The target is a Sel1 repeat protein from Kingella negevensis.

Target sequence: MKMRAILLAGLMVSSTFTYADKQFTEAEVHEYRQMMQEVGEDWRADNSKAAFAKVKILAKKGFPEAQYILGTLYHDGEGTEANKAQATIWYRKAINQSTNPQIATLAREALTDLEQNRQ

Starting nanobody, numbered sequentially along the chain: QVQLVESGGGLVQAGGSLRLSCAASGFTIKFSPVHWYRQAPGKEREWVAAIDYRGSSTHYADSVKGRFTISRDNAKNTVYLQMNSLKPEDTAVYYCNVEVFWLPGKPENYWGQGTQVTVSA

A model of the two together, with the target as the first chain:
């Protein structure tokens, strides 16, 4: 399946290349990982507004993974009111990032789904 | 540290049903696609099913299509595999797999320990 193949190929190929974003230092990536762990804890505690705020901070810093996630939060109305226009903006930002092509693929698929669903 | 734990396996007669669970701890799976794989003795691990982050897109191997259903409950940080109309050929260790794409620069691929499913004729 296309999604399964993309995920598997992305893992194997991505782990051997420095598509680790050259725009971010190891310290910045470490902070990103820590904040995303907090996002996960917030989500599990039904603290979706705090989770949304943290994702938005990271998306504004330019992390394509966070831009994709922020798009999904606006898409689904989680931690914020659902907002198709904002979801589209953030998905397109993630799509335009060359540093994580797997995220660009996921964001493009999510944008297609959003455009087909009138929410 | 991510931990994935599969459960719900067991011994069942052909035609029976089982529901497998994959519970994640130390990390959220909400934003990731999740996969199920299985491995029968002496065989290579084979892909079984996949679900996207929303639960709106599901995919299945031809050998299980129509009999297995993948679903997710992001609030419980858990993915499920409902297996109906089980056949002896479904006997295998079942693994869940989470690919973490939201971590920049280093995609991580997490596997559970597996749960045994045995289908008797």
């Amino acid at each position: 399946m296309k999604m399964r193949a993309i995920l598997l190929a992305g893992l194997m190929v991505s782990s051997t290349f420095t598509y680790a974003d050259k725009q971010f230092t190891e310290a910045e990536v470490h902070e990103y990982r820590q904040m995303m762990q907090e996002v996960g804890e917030d989500w599990r505690a039904d603290n979706s507004k705090a989770a949304f705020a943290k994702v938005k901070i990271l998306a504004k810093k330019g992390f394509p993974e966070a831009q994709y996630i922020l798009g999904t939060l606006y898409h689904d109305g989680e931690g914020t009111e659902a907002n198709k226009a904002q979801a589209t903006i953030w998905y397109r930002k993630a799509i335009n990032q060359s540093t994580n092509p797997q995220i660009a693929t996921l964001a493009r698929e999510a944008l297609t789904d959003l455009e087909q669903n009138r929410q | 540290q991510v931990q994935l734990v599969e459960s719900g396996g067991g011994l069942v007669q052909a035609g029976g049903s089982l529901r497998l669970s994959c519970a994640a701890s130390g990390f959220t799976i909400k934003f990731s696609p999740v996969h199920w794989y299985r491995q029968a003795p002496g065989k290579e691990r084979e892909w079984v099913a996949a679900i996207d982050y929303r639960g709106s897109s599901t995919h299945y191997a031809d050998s299980v299509k129509g009999r297995f259903t993948i679903s997710r409950d992001n609030a419980k940080n858990t993915v499920y595999l409902q297996m109906n109309s089980l056949k002896p050929e479904d006997t295998a260790v079942y693994y869940c797999n989470v690919e973490v794409f939201w971590l920049p620069g280093k995609p991580e691929n997490y596997w559970g320990q597996g749960t045994q499913v045995t289908v008797s004729a």

All structures and effects on binding described here were computed, and none was measured.

The first step made the replacements K30→L/R54→H/P107→Y in the nanobody. K30 had rested on target W43 and formed a salt bridge with E78, R54 had touched target H75 and paired with D76 and D113, and P107 had no steady partner. The predicted effect was negative, and the variant could not be placed reliably. Losing positive charges that faced acidic residues was a plausible cause.

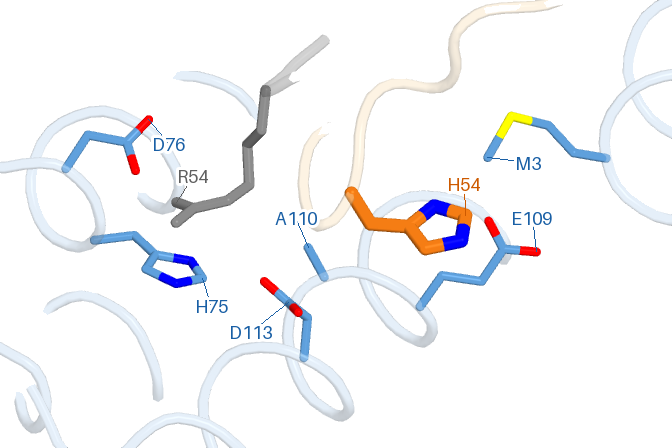
R54→H, overlaid on the earlier pose near H75, D76 and D113, with the old side chain gray, the new one orange and target residues blue. Dashes in these pictures mark polar contacts in a single prediction; the description keeps to bonds found in a majority of the models.

F31→W enlarged a CDR1 ring that lay against target V39, I69 and L73. The modelled interaction got stronger, and this design became the template, the basis for further replacements. Tryptophan kept those contacts, reached target W43 and T72, and hydrogen-bonded to T72 and, through a backbone contact, Y68. Its larger ring probably filled this hydrophobic patch better while offering an NH that phenylalanine lacks.

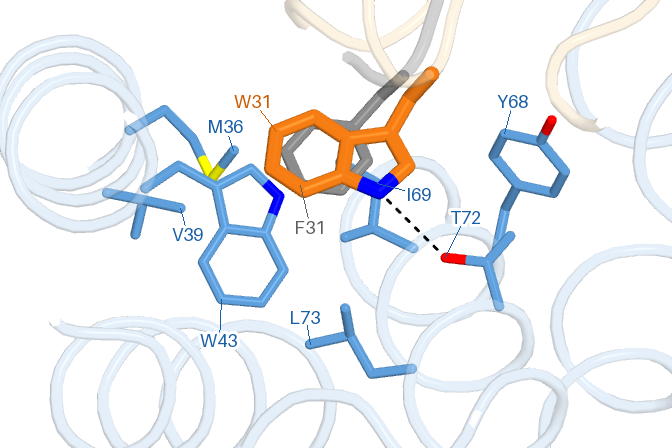
F31→W among target V39, W43, Y68, I69, T72 and L73.

T28→A shortened a CDR1 residue that only grazed target G40 and R44. It was expected to hurt binding and was dropped. Alanine still brushed R44, and so small a change in contacts did not explain the result.

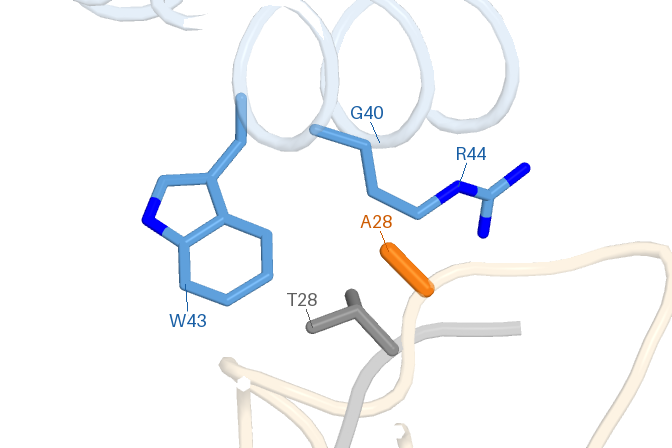
T28→A beside target G40, W43 and R44.

Next came K30→Q/L103→I/P104→S. Besides the lysine's pairing with target E78, this involved two CDR3 residues: L103 skimmed target Y32, R33, M36 and E65, while P104 sat against V29, Y32 and F63, with a backbone hydrogen bond to R33. The variant underperformed the template in silico and had no dependable pose. Losing the lysine's charge or the proline's rigidity could have contributed.

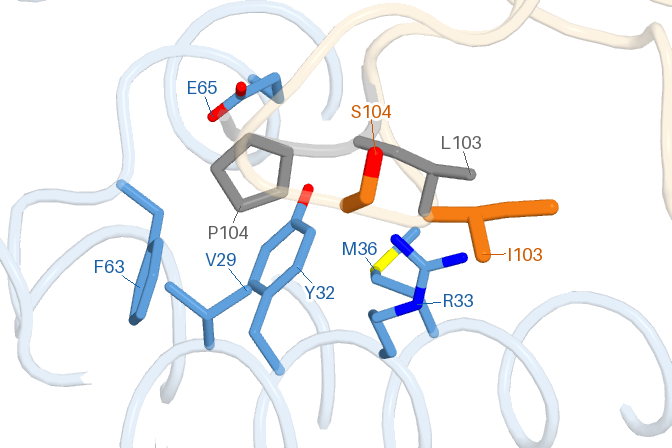
L103→I/P104→S near target V29, Y32, R33 and F63.

P104→R exchanged that same proline, next to target V29, Y32 and F63, for a long cation. It was predicted to be tolerated, without gain, so the template stood. In a shifted pose, arginine kept the old contacts, touched target F24 and formed salt bridges with D21 and E65. The cost of ordering a flexible side chain may have offset these additions.

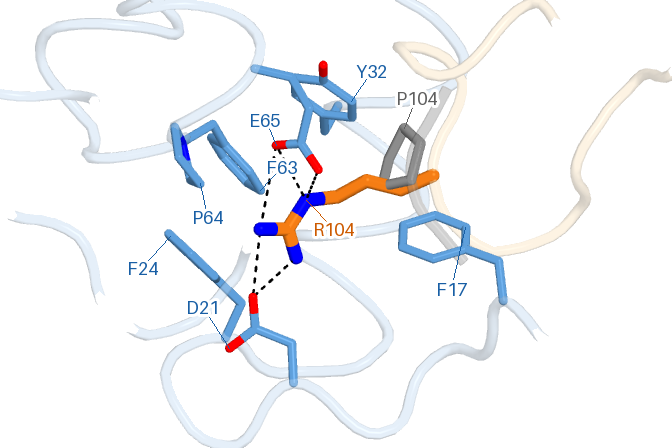
P104→R near target D21, F24, Y32 and E65, with the old binder overlaid on the new pose.

K30→G removed the side chain lying on target W43 and paired with E78. The predicted effect was strongly negative, with no reliable pose. This isolated replacement suggested that lysine mattered, its hydrocarbon stem covering the ring and its charged tip meeting the glutamate, although glycine may also have loosened the loop.

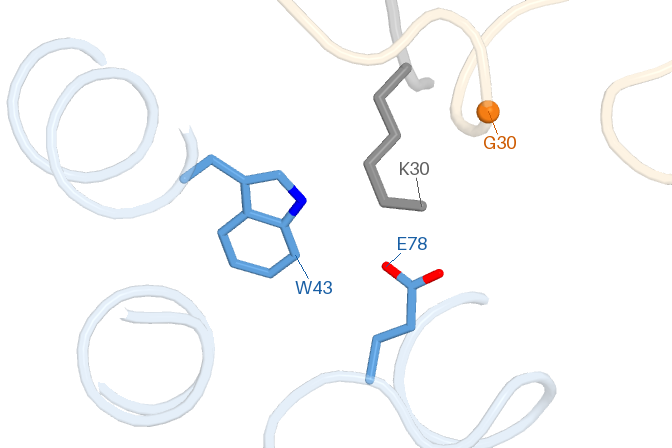
K30→G beside target W43 and E78.

L103→P altered the leucine in light contact with target Y32, R33, M36 and E65. The modelled interaction was essentially unchanged, and leucine stayed. Proline settled against target R33, suggesting that the leucine side chain had contributed little.

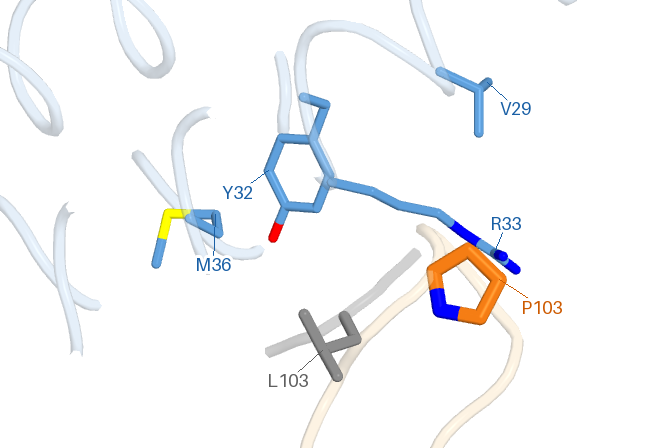
L103→P near target Y32, R33 and M36.

D52→L removed a CDR2 negative charge close to the similarly charged target E109. It was predicted to be damaging and was not kept. Leucine touched target L106 and E109, but the pose moved. Binder E99 gained a hydrogen bond to target Q102, while binder Y53 lost its bond to target D76 and binder W102 left target M36. Those losses probably outweighed any relief from repulsion.

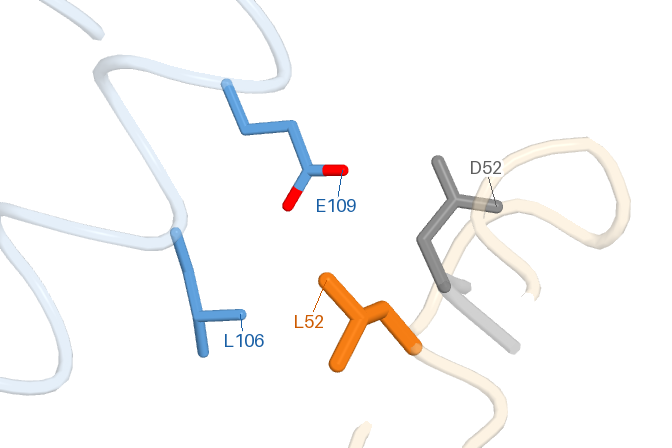
D52→L beside target L106 and E109.

D52→N/F101→V/E108→Y revisited the aspartate near target E109, along with F101, which lay on target Q102, I103 and L106, and E108, which had no steady contact in the template. This combination outperformed in silico and became the template. N52 had no regular partner, V101 touched target Y68, I103 and L106, and Y108 hydrogen-bonded to target R33. Binder Y53 and E99 gained hydrogen bonds to target H75 and Q102, respectively. Asparagine may have removed repulsion while preserving aspartate's shape, but no single replacement could be credited.

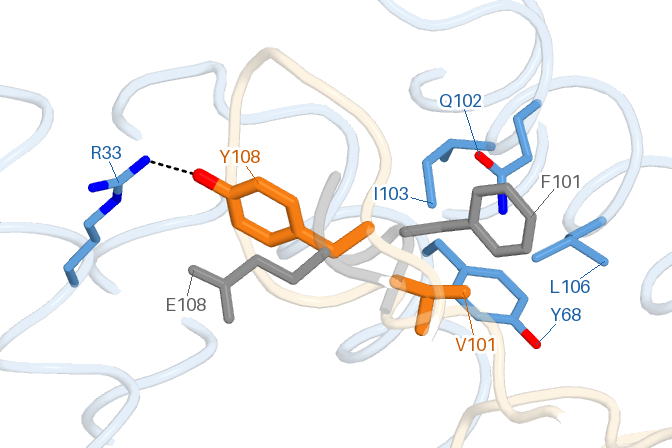
F101→V/E108→Y with target R33, Y68, I103 and L106.

In the step P33→A/Y53→F/E99→Y, the proline had rested on target L106, the tyrosine had touched T72 and hydrogen-bonded to H75, D76 and Y91, and the glutamate had bonded to Q102. The modelled interaction got much weaker. A33 only grazed L106, F53 kept just T72, and binder W31 lost target V39. Y99 bonded to target N100 and touched Q102, I103 and L106, apparently without compensating. The missing hydroxyl at position 53 was one likely contributor.

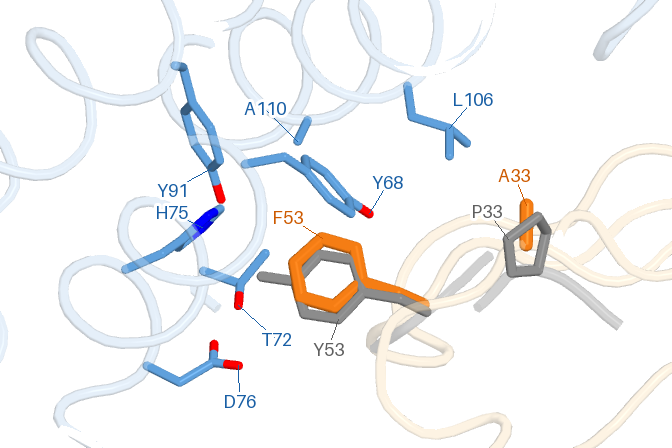
P33→A/Y53→F near target T72, H75, D76, Y91 and L106.

E99→Q/V101→Q changed the glutamate bonded to target Q102 and the valine against Y68, I103 and L106. The predicted effect was neutral, leaving the template in place. Q99 only brushed Q102, while Q101 lay on Q102, I103 and L106. Neither the hydrogen bond nor the valine seemed essential.

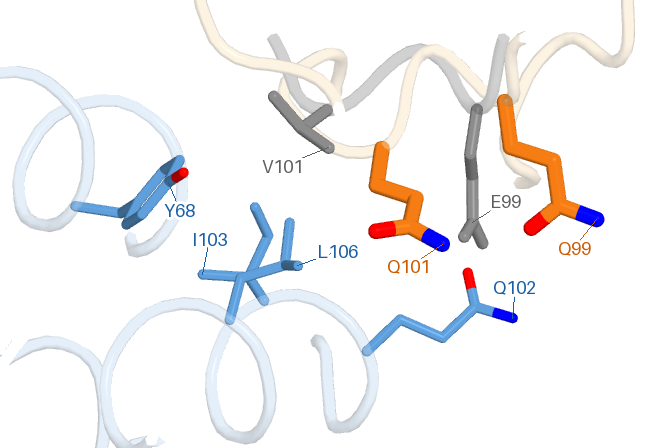
E99→Q/V101→Q near target Y68, Q102, I103 and L106.

P104→R/G105→Q replaced the proline, now against target Y32, F63 and E65, and a glycine with no steady contact. The pair was predicted to be advantageous and entered the template. R104 kept those partners, adding a salt bridge to E65 and a backbone hydrogen bond to target R33, on which Q105 also rested. Binder E99 and V101 lost target Q102 and L106, respectively. Arginine alone had been neutral on an earlier template, so the gain may have required glutamine or the intervening replacements.

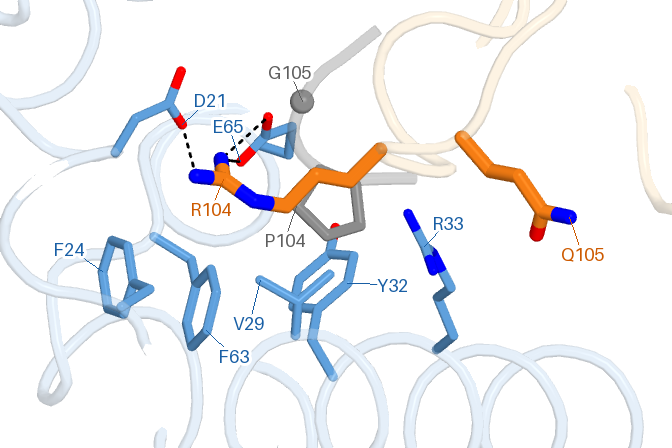
P104→R/G105→Q with target Y32, R33, F63 and E65.

Y53→S/S57→K involved the tyrosine, now lying on target T72 and D76 and hydrogen-bonded to the latter, and a serine without a steady partner. The variant underperformed by a wide margin in silico. S53 bonded to target Y68 instead, and K57 only skimmed E109, T112 and D113. Binder W102 gained target E65, but binder W31 lost target L73. Serine was probably too short to stand in for tyrosine.

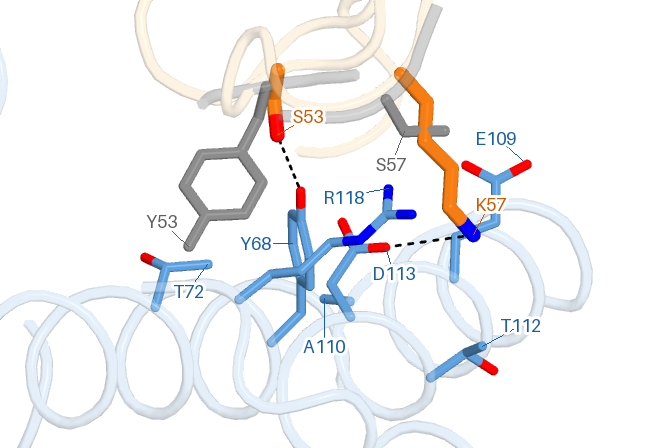
Y53→S/S57→K near target Y68, T72, E109 and D113.

Y53→R/Q105→M changed the same tyrosine at target T72 and D76, plus the glutamine on R33. It was expected to hurt binding badly. Yet R53 touched T72, bonded to target H75 and Y91 and formed a salt bridge with D76, while M105 stayed on R33. Binder N52 and W102 gained target E109 and E65, respectively, though binder W31 again lost target L73. These contacts did not readily explain so large a decline.

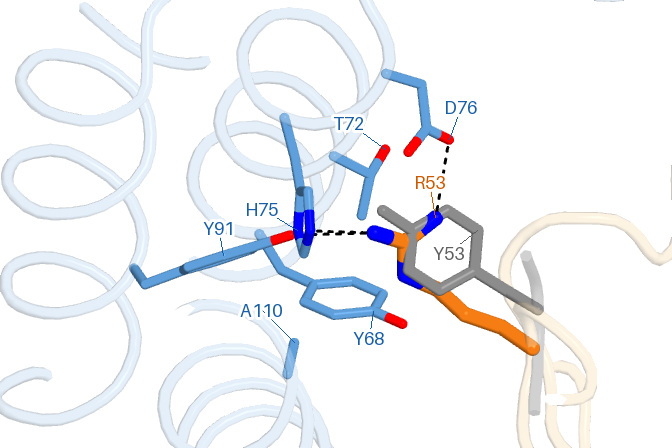
Y53→R among target T72, H75, D76 and Y91.

L103→M returned to the leucine, which now just brushed target Y32 and R33. Predicted to be tolerated but no better, it was not adopted. Methionine reached target M36, and the position again appeared permissive.

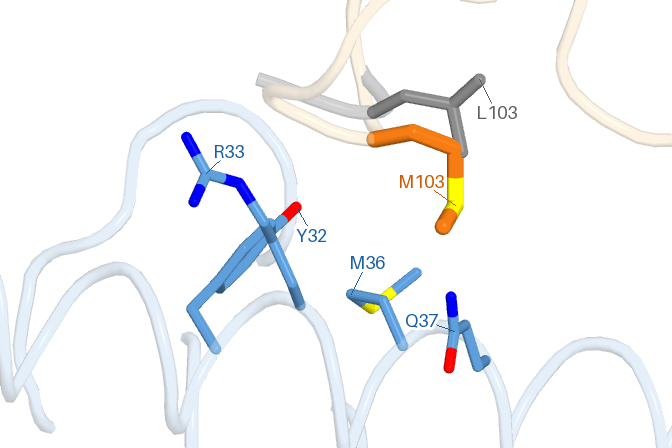
L103→M near target Y32, R33 and M36.

W31→F/Q105→G restored two starting residues, removing the tryptophan in the target's V39, W43, I69 and L73 patch and the glutamine on R33. The modelled interaction weakened sharply. F31 lost V39 and T72, including the hydrogen bond to T72, and G105 hardly reached R33, although binder R104 gained target V29. This agreed with the earlier benefit of tryptophan alone, though glycine may have shared the blame.

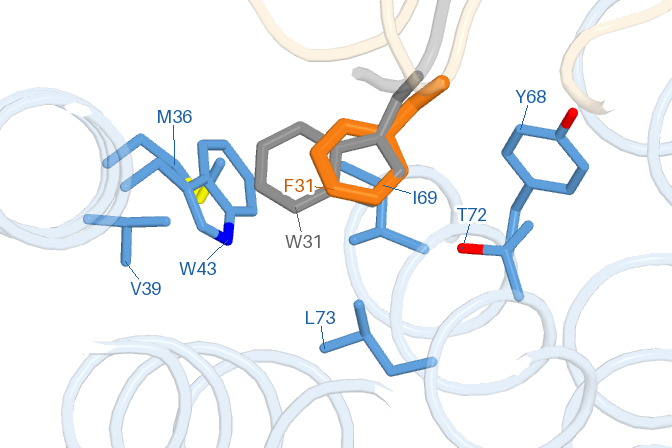
W31→F among target V39, W43, I69, T72 and L73.

N52→L/Y53→L/R104→Y altered an asparagine grazing target D113, the tyrosine bonded to D76, and the arginine paired with E65. The predicted effect was strongly negative, and no trustworthy pose emerged. Losing polar contacts to both D76 and E65 was a plausible reason, and leucine at position 52 had already underperformed alone.

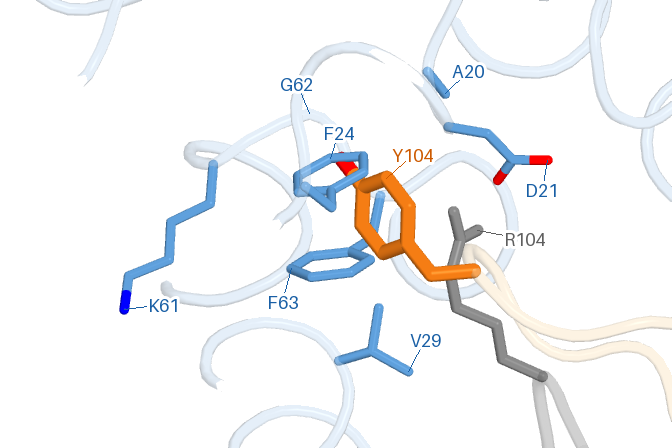
R104→Y, overlaid on the earlier pose, with target D21, F24, V29 and F63.

The best design overall carried F31→W/D52→N/F101→V/P104→R/G105→Q/E108→Y. It far outperformed the starting nanobody in silico, with a confidently predicted interface.

Final sequence: QVQLVESGGGLVQAGGSLRLSCAASGFTIKWSPVHWYRQAPGKEREWVAAINYRGSSTHYADSVKGRFTISRDNAKNTVYLQMNSLKPEDTAVYYCNVEVVWLRQKPYNYWGQGTQVTVSA

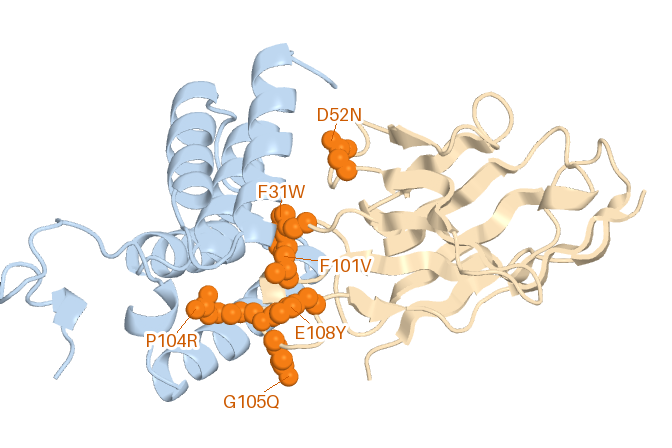
The final complex, with the target pale blue, the binder pale orange and side chains differing from the start as orange spheres.

For this target, the predictions favored tryptophan at binder position 31, filling the hydrophobic patch around target V39, W43, I69 and L73 and bonding to T72, with lysine at position 30 spanning target W43 and E78. They also favored tyrosine at position 53, against target T72 and D76, although every alternative was tried alongside other replacements. Binder R54 paired with target D76 and D113, S56 bonded to target D113, and W102 lay on target M36 and I69, but none of these was tested alone.

In combinations, the predictions favored a small, neutral polar residue at binder position 52, and arginine and glutamine at 104 and 105, facing target E65 and R33. Positions 101 and 103 accepted varied side chains. They argued against removing the charge at 30, shrinking 31, replacing the tyrosine at 53, or placing leucine at 52 or alanine at 28. Extra contacts alone did not guarantee a stronger modelled interaction.